Scientist: The target is Polyketide cyclase / dehydrase and lipid transport, with this sequence: MIAQRIHPPRSDDAKTSDNRLAVETTVAYLALPAPTLVARPDAVHVIVADSDDLGRWLYHLGGEVHRGPHTDDAALWTLRTETPVRGDGSKVAVRVHATVVDGDAVLVDVRRAVANV

The starting minibinder is: NEEEKLKKFLLKFLKQIVLAAEVLFKNAGAEGMNEEQLIKLFESFAEKFEKRGKKKGIKIDKYLDKIKEFLIKRFIKGNKGEGAKEFVEIIFKQ

Computed backbone of the complex, before any changes:
């Protein structure tokens, strides 16, 4: 039966290219800080310079902030979010990483978005 | 004193950018981290830290080339011989 036409599986390289384009388009639409971007088949990683830039991603796209490994007096905070739904119904997972120094101010909205526990 | 204030500020900058570069390197996949991506990361962090430094009366502009070289050596050339604390002490001995 040919009525169940399915798209062929995309290669990891094709998924990566599509993911990069989706996130770059989102960055352009929303004027988001994305100085460094690494696309992978399962997600796009964006590294930003501080928690204020992380907060801009959070403001536009929502999601949860996870506190990561702590090294001396700095920690990695990661926003888990996704692109808006595209015309084809797809979304791309985004991981926005910022380093946070102990004692530096972090926006209240970012702190409230830290995963509950 | 002003030198200690500058050392602490530079160490904070280095610790943050090394941590960020480690994330970039870890997620670069089979292609690995390339120098262009690391330089873009460095430029973004340097811009933010220069602005923060100016608010505190701290100028870091003359150390930026040395910091960039440290990152390239560490992450592109794979030379992990010196840490952030050691690097700061070395540039202030000279």
């Amino acid at each position: 039966m040919i009525a169940q036409r399915i798209h062929p599986p995309r290669s990891d390289d094709a998924k990566t290219s599509d993911n990069r384009l989706a996130v770059e388009t989102t960055v352009a639409y929303l004027a988001l800080p994305a100085p460094t971007l690494v696309a992978r088949p399962d997600a796009v990683h964006v590294i930003v310079a501080d928690s204020d830039d992380l907060g801009r991603w959070l403001y536009h796209l929502g999601g949860e902030v996870h506190r990561g490994p702590h090294t001396d007096d700095a920690a990695l905070w990661t926003l888990r979010t996704e692109t808006p739904v595209r015309g084809d119904g797809s979304k791309v997972a985004v991981r926005v990483h910022a380093t946070v120094v102990d004692g530096d101010a972090v926006l209240v909205d970012v702190r409230r978005a830290v995963a509950n526990v | 004193n002003e030198e200690e204030k500058l050392k602490k500020f530079l160490l904070k900058f280095l610790k943050q950018i090394v941590l960020a570069a480690e994330v970039l390197f870890k997620n670069a996949g089979a292609e690995g981290m390339n120098e262009e991506q690391l330089i873009k990361l460095f430029e973004s962090f340097a811009e933010k830290f220069e602005k923060r430094g100016k608010k505190k009366g701290i100028k870091i502009d003359k150390y930026l080339d040395k910091i960039k070289e440290f990152l390239i050596k560490r992450f592109i050339k794979g030379n992990k011989g010196e840490g952030a604390k050691e690097f700061v002490e070395i540039i202030f001995k000279q």

Colleague: All structures and binding effects here are computed by a model, not measured.

Scientist: What does Arg52→Pro do in the binder's second helix?

Colleague: It is predicted to diminish binding sharply. Arg52 forms a salt bridge with the target's Asp50, whereas proline makes no lasting contact. The bridge from binder Lys12 to target Asp104 also goes. Besides removing the charge, proline probably disturbs the helix.

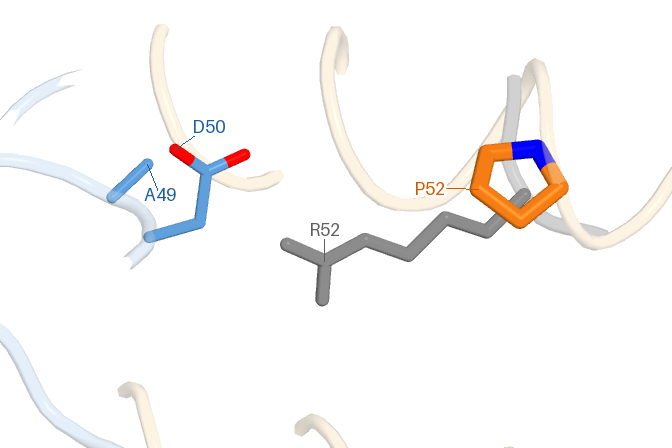
Arg52→Pro near target Ala49 and Asp50, with the old side chain gray, the new one orange and target residues blue. Only one of the repeated predictions is pictured each time, with dashes for its possible hydrogen bonds; the text counts only contacts that most of the models share.

Scientist: And Phe92→Lys, in the binder's fourth helix?

Colleague: Predicted binding falls steeply. Neither side chain engages the target, though binder Lys12 again loses target Asp104. Phenylalanine may support the binder's own fold in a way that charged lysine cannot.

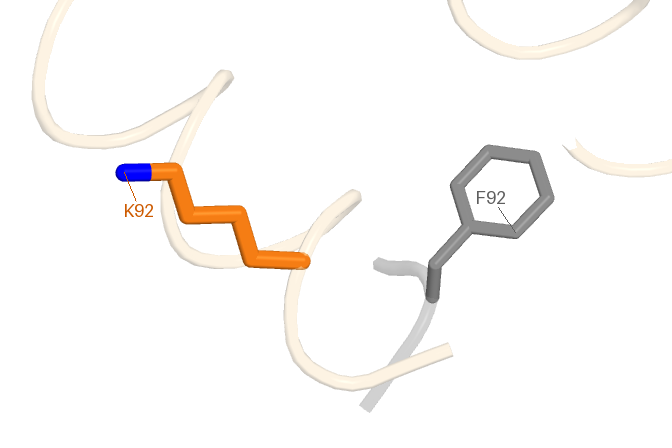
Phe92→Lys, with the old binder overlaid on the new pose and no target residue close enough to draw.

Scientist: What about Phe45→Arg, in the second helix?

Colleague: That is predicted to diminish binding. The ring rests against the target's Val48 and Ala49, while arginine keeps only Ala49. Binder Arg52 switches from target Asp50 to Asp104, and binder Leu19 leaves target Leu76. Despite some new contacts elsewhere, a charge seems poorly suited to this nonpolar patch.

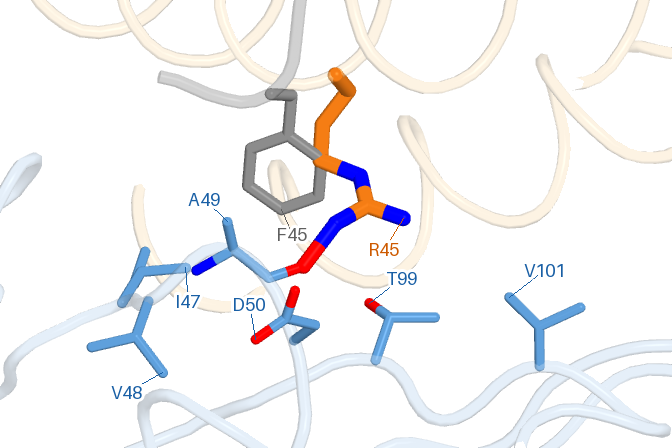
Phe45→Arg beside target Ile47, Val48, Ala49, Asp50, Thr99 and Val101.

Scientist: Suppose Ser44→Ala and Glu50→Lys come together in that helix.

Colleague: The pair is predicted to boost binding, and becomes the best design so far. Alanine keeps serine's contact with target Pro35, and binder Gln37 gains a backbone hydrogen bond to target Thr36. The binder's position 50 stays off the target. Alanine favors helices and suits a nonpolar neighbor, while lysine might complement the acidic target from a distance, but their contributions cannot be separated.

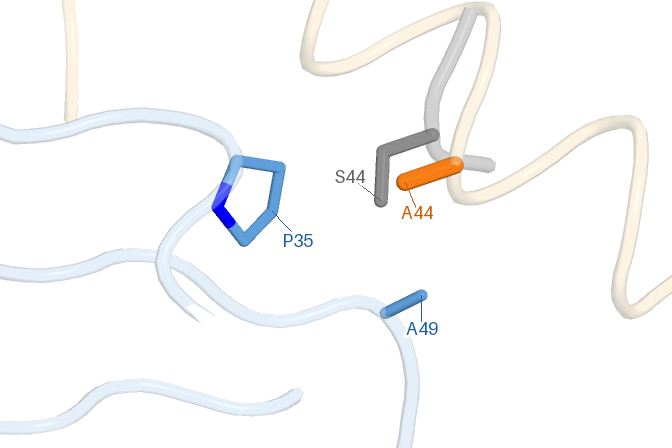
Ser44→Ala with target Pro35 and Ala49.

Scientist: How does Phe45→Arg fare on this new background?

Colleague: Again, it is predicted to diminish binding. Arginine now hydrogen-bonds to the target's Thr99 and the backbone of Val48 and Ala49, but gives up the ring's nonpolar contact with Val48. Binder Arg52 again trades target Asp50 for Asp104. The polar bonds apparently do not compensate.

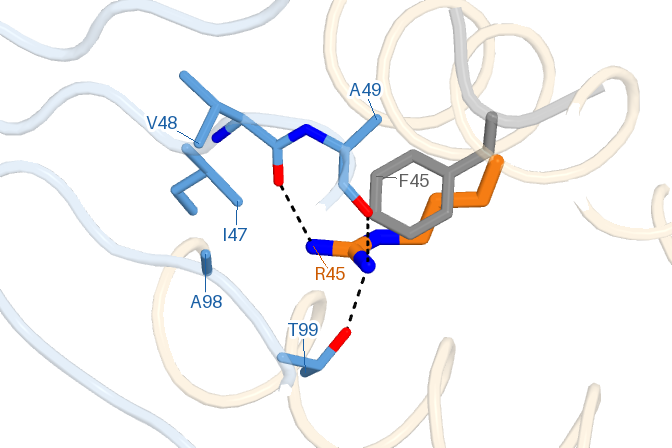
Phe45→Arg among target Ile47, Val48, Ala49, Ala98 and Thr99.

Scientist: And the opposite charge, Phe45→Asp?

Colleague: The model predicts greatly diminished binding. Short aspartate hardly reaches the target's Val48 and Ala49, which phenylalanine covers. With both charges faring poorly, this site likely prefers nonpolar bulk.

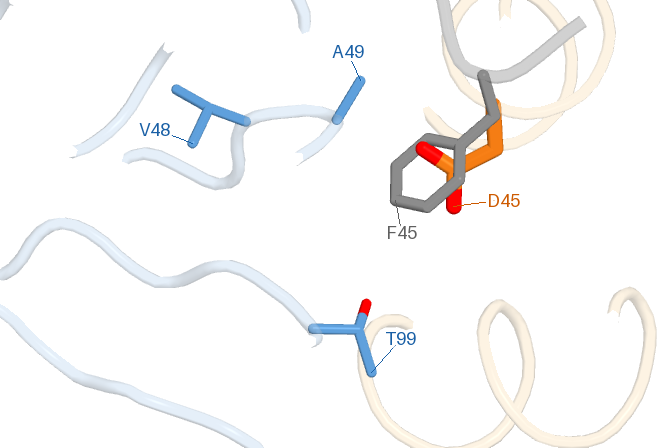
Phe45→Asp near target Val48, Ala49 and Thr99.

Scientist: What about Leu19→Val in the first helix, with Leu41→Phe in the second?

Colleague: Together they are predicted to diminish binding substantially. Leu19 spans the target's Ala74, Ala75, Leu76 and Thr99, and the shorter valine loses the alanines. Phe41 meets target Thr36 instead of Ile47, and binder Gln37 loses its hydrogen bonds to target Thr36 and Leu37. Either change in shape could be responsible.

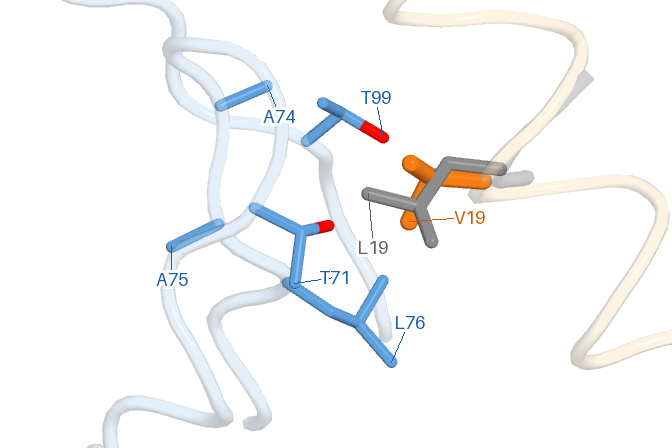
Leu19→Val facing target Thr71, Ala74, Ala75, Leu76 and Thr99.

Scientist: What happens with Ile90→Glu, in the fourth helix?

Colleague: Predicted binding is essentially unchanged, so the edit is not kept. Neither residue has a lasting target contact. Binder Gln37 loses its bond to target Thr36, which suggests that bond is dispensable.

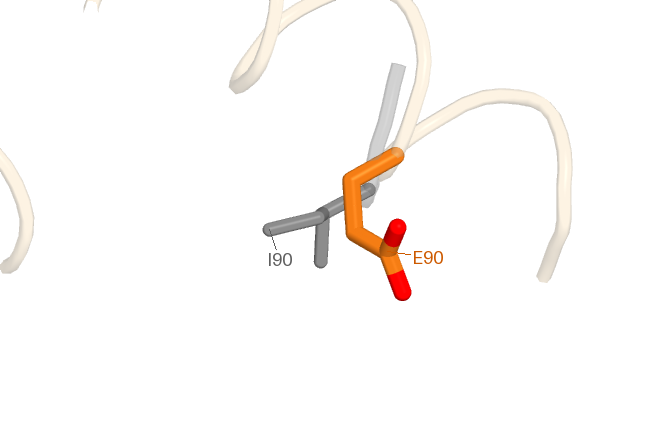
Ile90→Glu, with no target residue near enough to show.

Scientist: And Ala30→Trp, in a binder loop?

Colleague: It leaves predicted binding about level. Tryptophan, like alanine, stays clear of the target, so its ring adds no interface. Elsewhere, binder Gln16 gains a hydrogen bond to the backbone of target Thr99, while other contacts lapse, including binder Lys15's salt bridge with target Asp72.

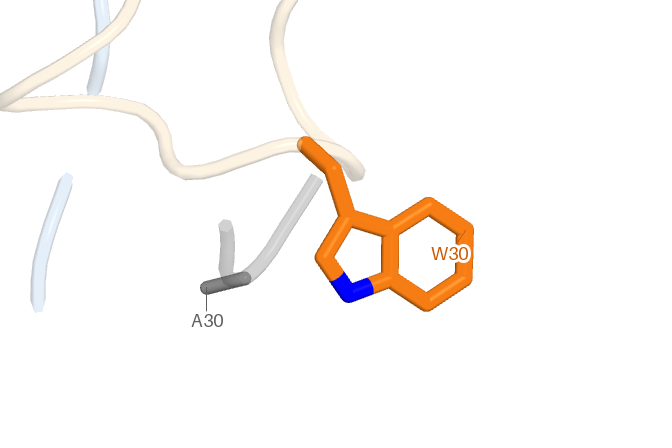
Ala30→Trp, with the old binder superimposed on the new pose and no target residue in drawing range.

Scientist: How about Lys12→Leu in the first helix, plus Ala30→Glu?

Colleague: The prediction hardly moves, and neither is retained. Leucine keeps lysine's contact with target Val101 but cannot form its salt bridge with Asp104, while Glu30 stays off the target. That bridge appears optional, so its loss alone probably does not explain the earlier drops.

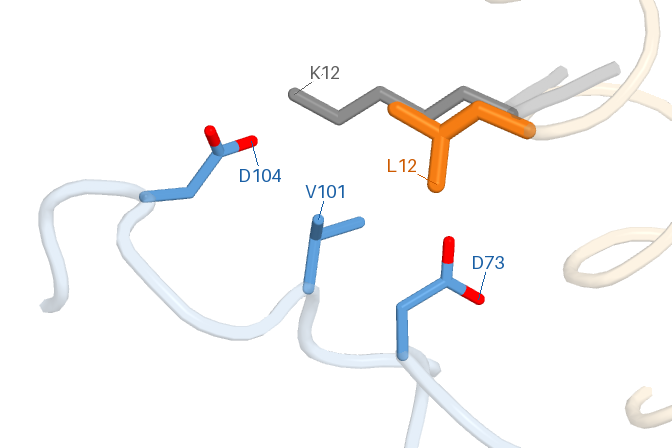
Lys12→Leu near target Asp73, Val101 and Asp104.

Scientist: What of Ala28→Val in the first helix, with Leu41→Asn?

Colleague: This variant is predicted to diminish binding. Valine settles against target Val38, which alanine only grazes, but binder Leu24 loses that same partner. Polar Asn41 touches target Thr36 in place of Ile47. Losing the leucine's hydrophobic contact may matter, though neither edit is isolated.

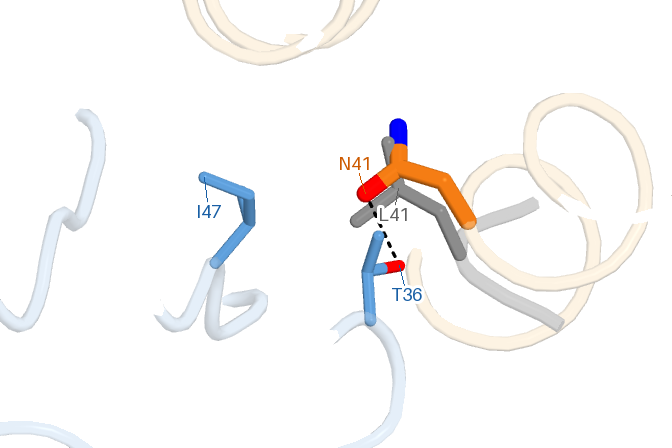
Leu41→Asn beside target Thr36 and Ile47.

Scientist: And Leu19→Ile with Leu41→Tyr?

Colleague: A large loss of binding is predicted. Isoleucine keeps target Leu76 but loses Ala74, Ala75 and Thr99, while tyrosine still contacts target Ile47. Like valine, isoleucine branches close to the backbone and may fit this surface poorly. However, both variants also put a ring at binder position 41, which could contribute.

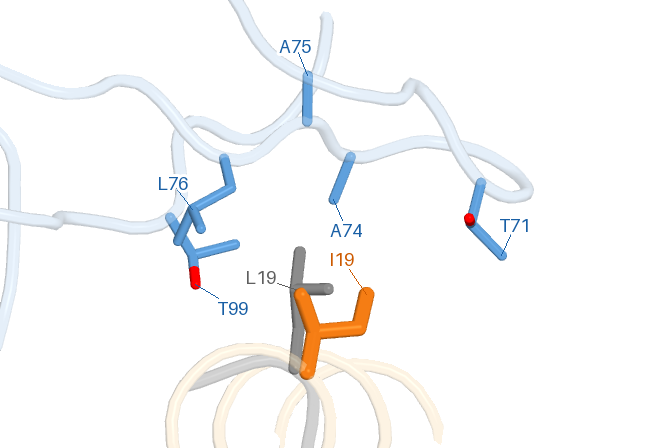
Leu19→Ile facing target Thr71, Ala74, Ala75, Leu76 and Thr99.

Scientist: What do Ala44→Asp and Lys48→Arg do in the second helix?

Colleague: They are predicted to diminish binding. Arginine preserves lysine's salt bridges to target Asp50 and Asp53, though it lies less closely against Asp50. Aspartate still touches target Pro35, placing a charge by a nonpolar ring. Binder Leu19 and Leu24 also lose target Leu76 and Val38, respectively, so the pair may shift the wider fit.

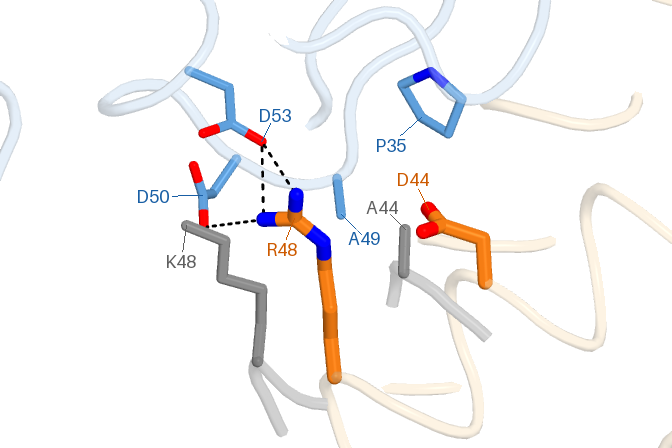
Lys48→Arg and Ala44→Asp with target Pro35, Ala49, Asp50 and Asp53.

Scientist: What about Leu19→Trp, alongside Gln37→Ala in the second helix?

Colleague: Binding is predicted to weaken. Tryptophan retains leucine's partners and also reaches the target's Pro69, His70 and Thr71. Ala37 keeps the backbone bond to target Thr36 but loses glutamine's bond to the Leu37 backbone. That loss or the ring's bulk could be the cause; broader contact does not guarantee a better fit.

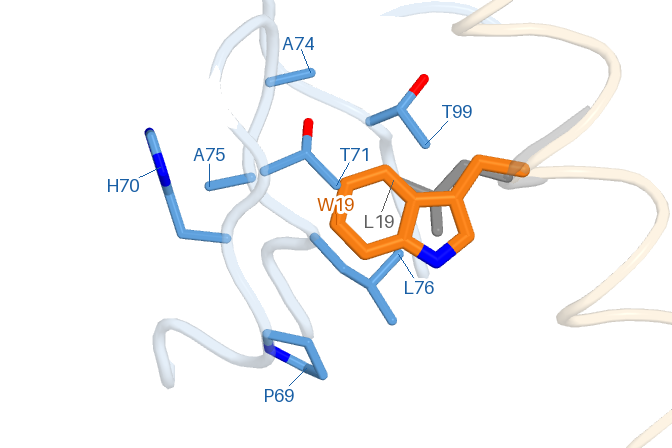
Leu19→Trp against target Pro69, His70, Thr71, Ala74, Ala75, Leu76 and Thr99.

Scientist: And Lys48→Ser with Arg52→Tyr?

Colleague: The combination is predicted to diminish binding. Serine hydrogen-bonds to target Asp50 and tyrosine leans on target Val101, but the old salt bridges to Asp50 and Asp53 vanish. Binder Leu19 also slips off target Leu76 and Thr99. Neutral residues seem a poorer match for this acidic patch.

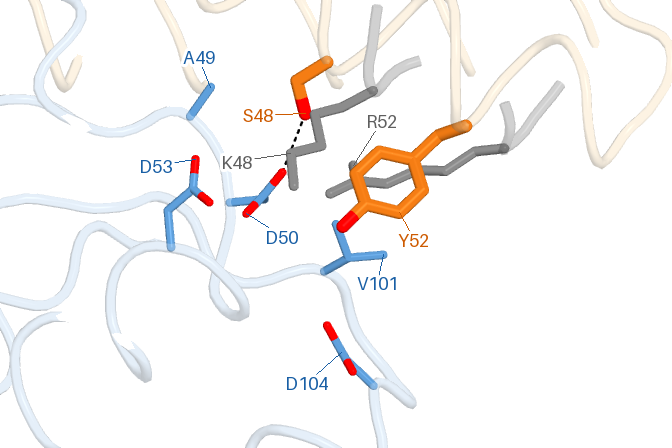
Lys48→Ser and Arg52→Tyr near target Ala49, Asp50, Asp53, Val101 and Asp104.

Scientist: What does Val23→Thr do in the first helix?

Colleague: It is predicted to boost binding, giving a new best design so far. Threonine keeps valine's contacts with target Leu76 and His97 but loses Ile47. Binder Lys15's bridge to target Asp72 and binder Gln37's bond to target Thr36 also lapse. A hydroxyl might suit the histidine's neighborhood, but no new hydrogen bond appears, so the contacts leave the gain unexplained.

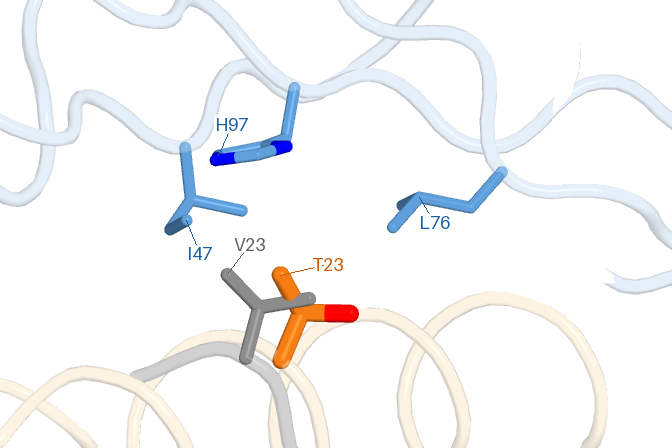
Val23→Thr beside target Ile47, Leu76 and His97.

Scientist: And Ala20→Pro, in the same helix?

Colleague: Predicted binding drops sharply. Alanine only brushes target Ile47 and Thr99, whereas proline presses against Ile47 and Leu76. Despite gains elsewhere, binder Gln16 loses its hydrogen bond to target Thr99 and its contact with Val101, and binder Thr23 leaves target His97. Proline cannot donate a backbone hydrogen bond and probably distorts the helix.

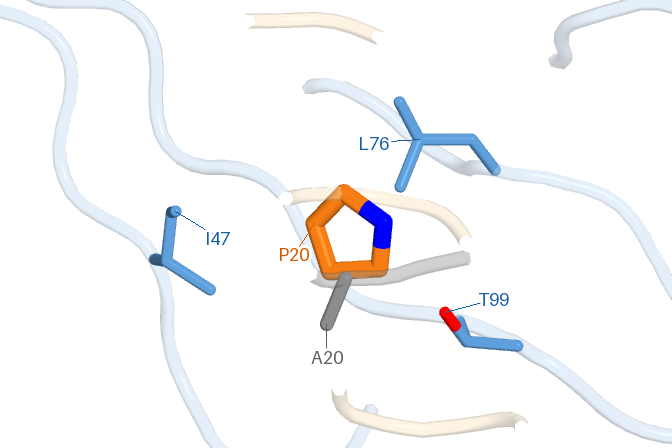
Ala20→Pro near target Ile47, Leu76 and Thr99.

Scientist: Which design is best overall?

Colleague: The one carrying Val23→Thr, Ser44→Ala and Glu50→Lys. It is predicted to bind far better than the start, with a confidently modelled interface. Its sequence is: NEEEKLKKFLLKFLKQIVLAAETLFKNAGAEGMNEEQLIKLFEAFAEKFKKRGKKKGIKIDKYLDKIKEFLIKRFIKGNKGEGAKEFVEIIFKQ

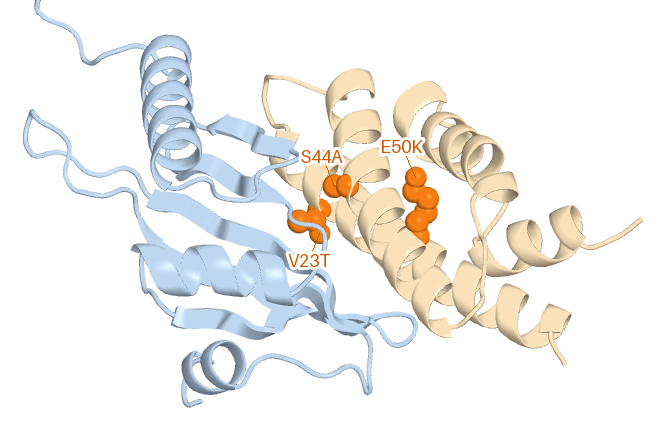
The final complex, with the target pale blue, the binder pale orange and side chains that differ from the start as orange spheres.

Scientist: So what does this target want from a binder?

Colleague: The predictions favor two intact helices with a largely nonpolar contact surface. On the first, they favor Leu19 across the target's Ala74, Ala75, Leu76 and Thr99, Thr23 by its Leu76 and His97, and a small Ala20. Binder Gln16 and Leu24 also contact the target but are never varied. On the second, they favor Phe45 by target Ala49, Leu41 by target Ile47, Ala44 by target Pro35, and positive Lys48 and Arg52 facing the target's acidic Asp50 and Asp53. The evidence for binder positions 19, 41, 44 and 48 comes only from paired edits.

They disfavor proline in either helix, a charge at binder position 45, and lysine in place of binder Phe92, even though it lies off the interface. Binder positions 12, 30 and 90 appear more tolerant.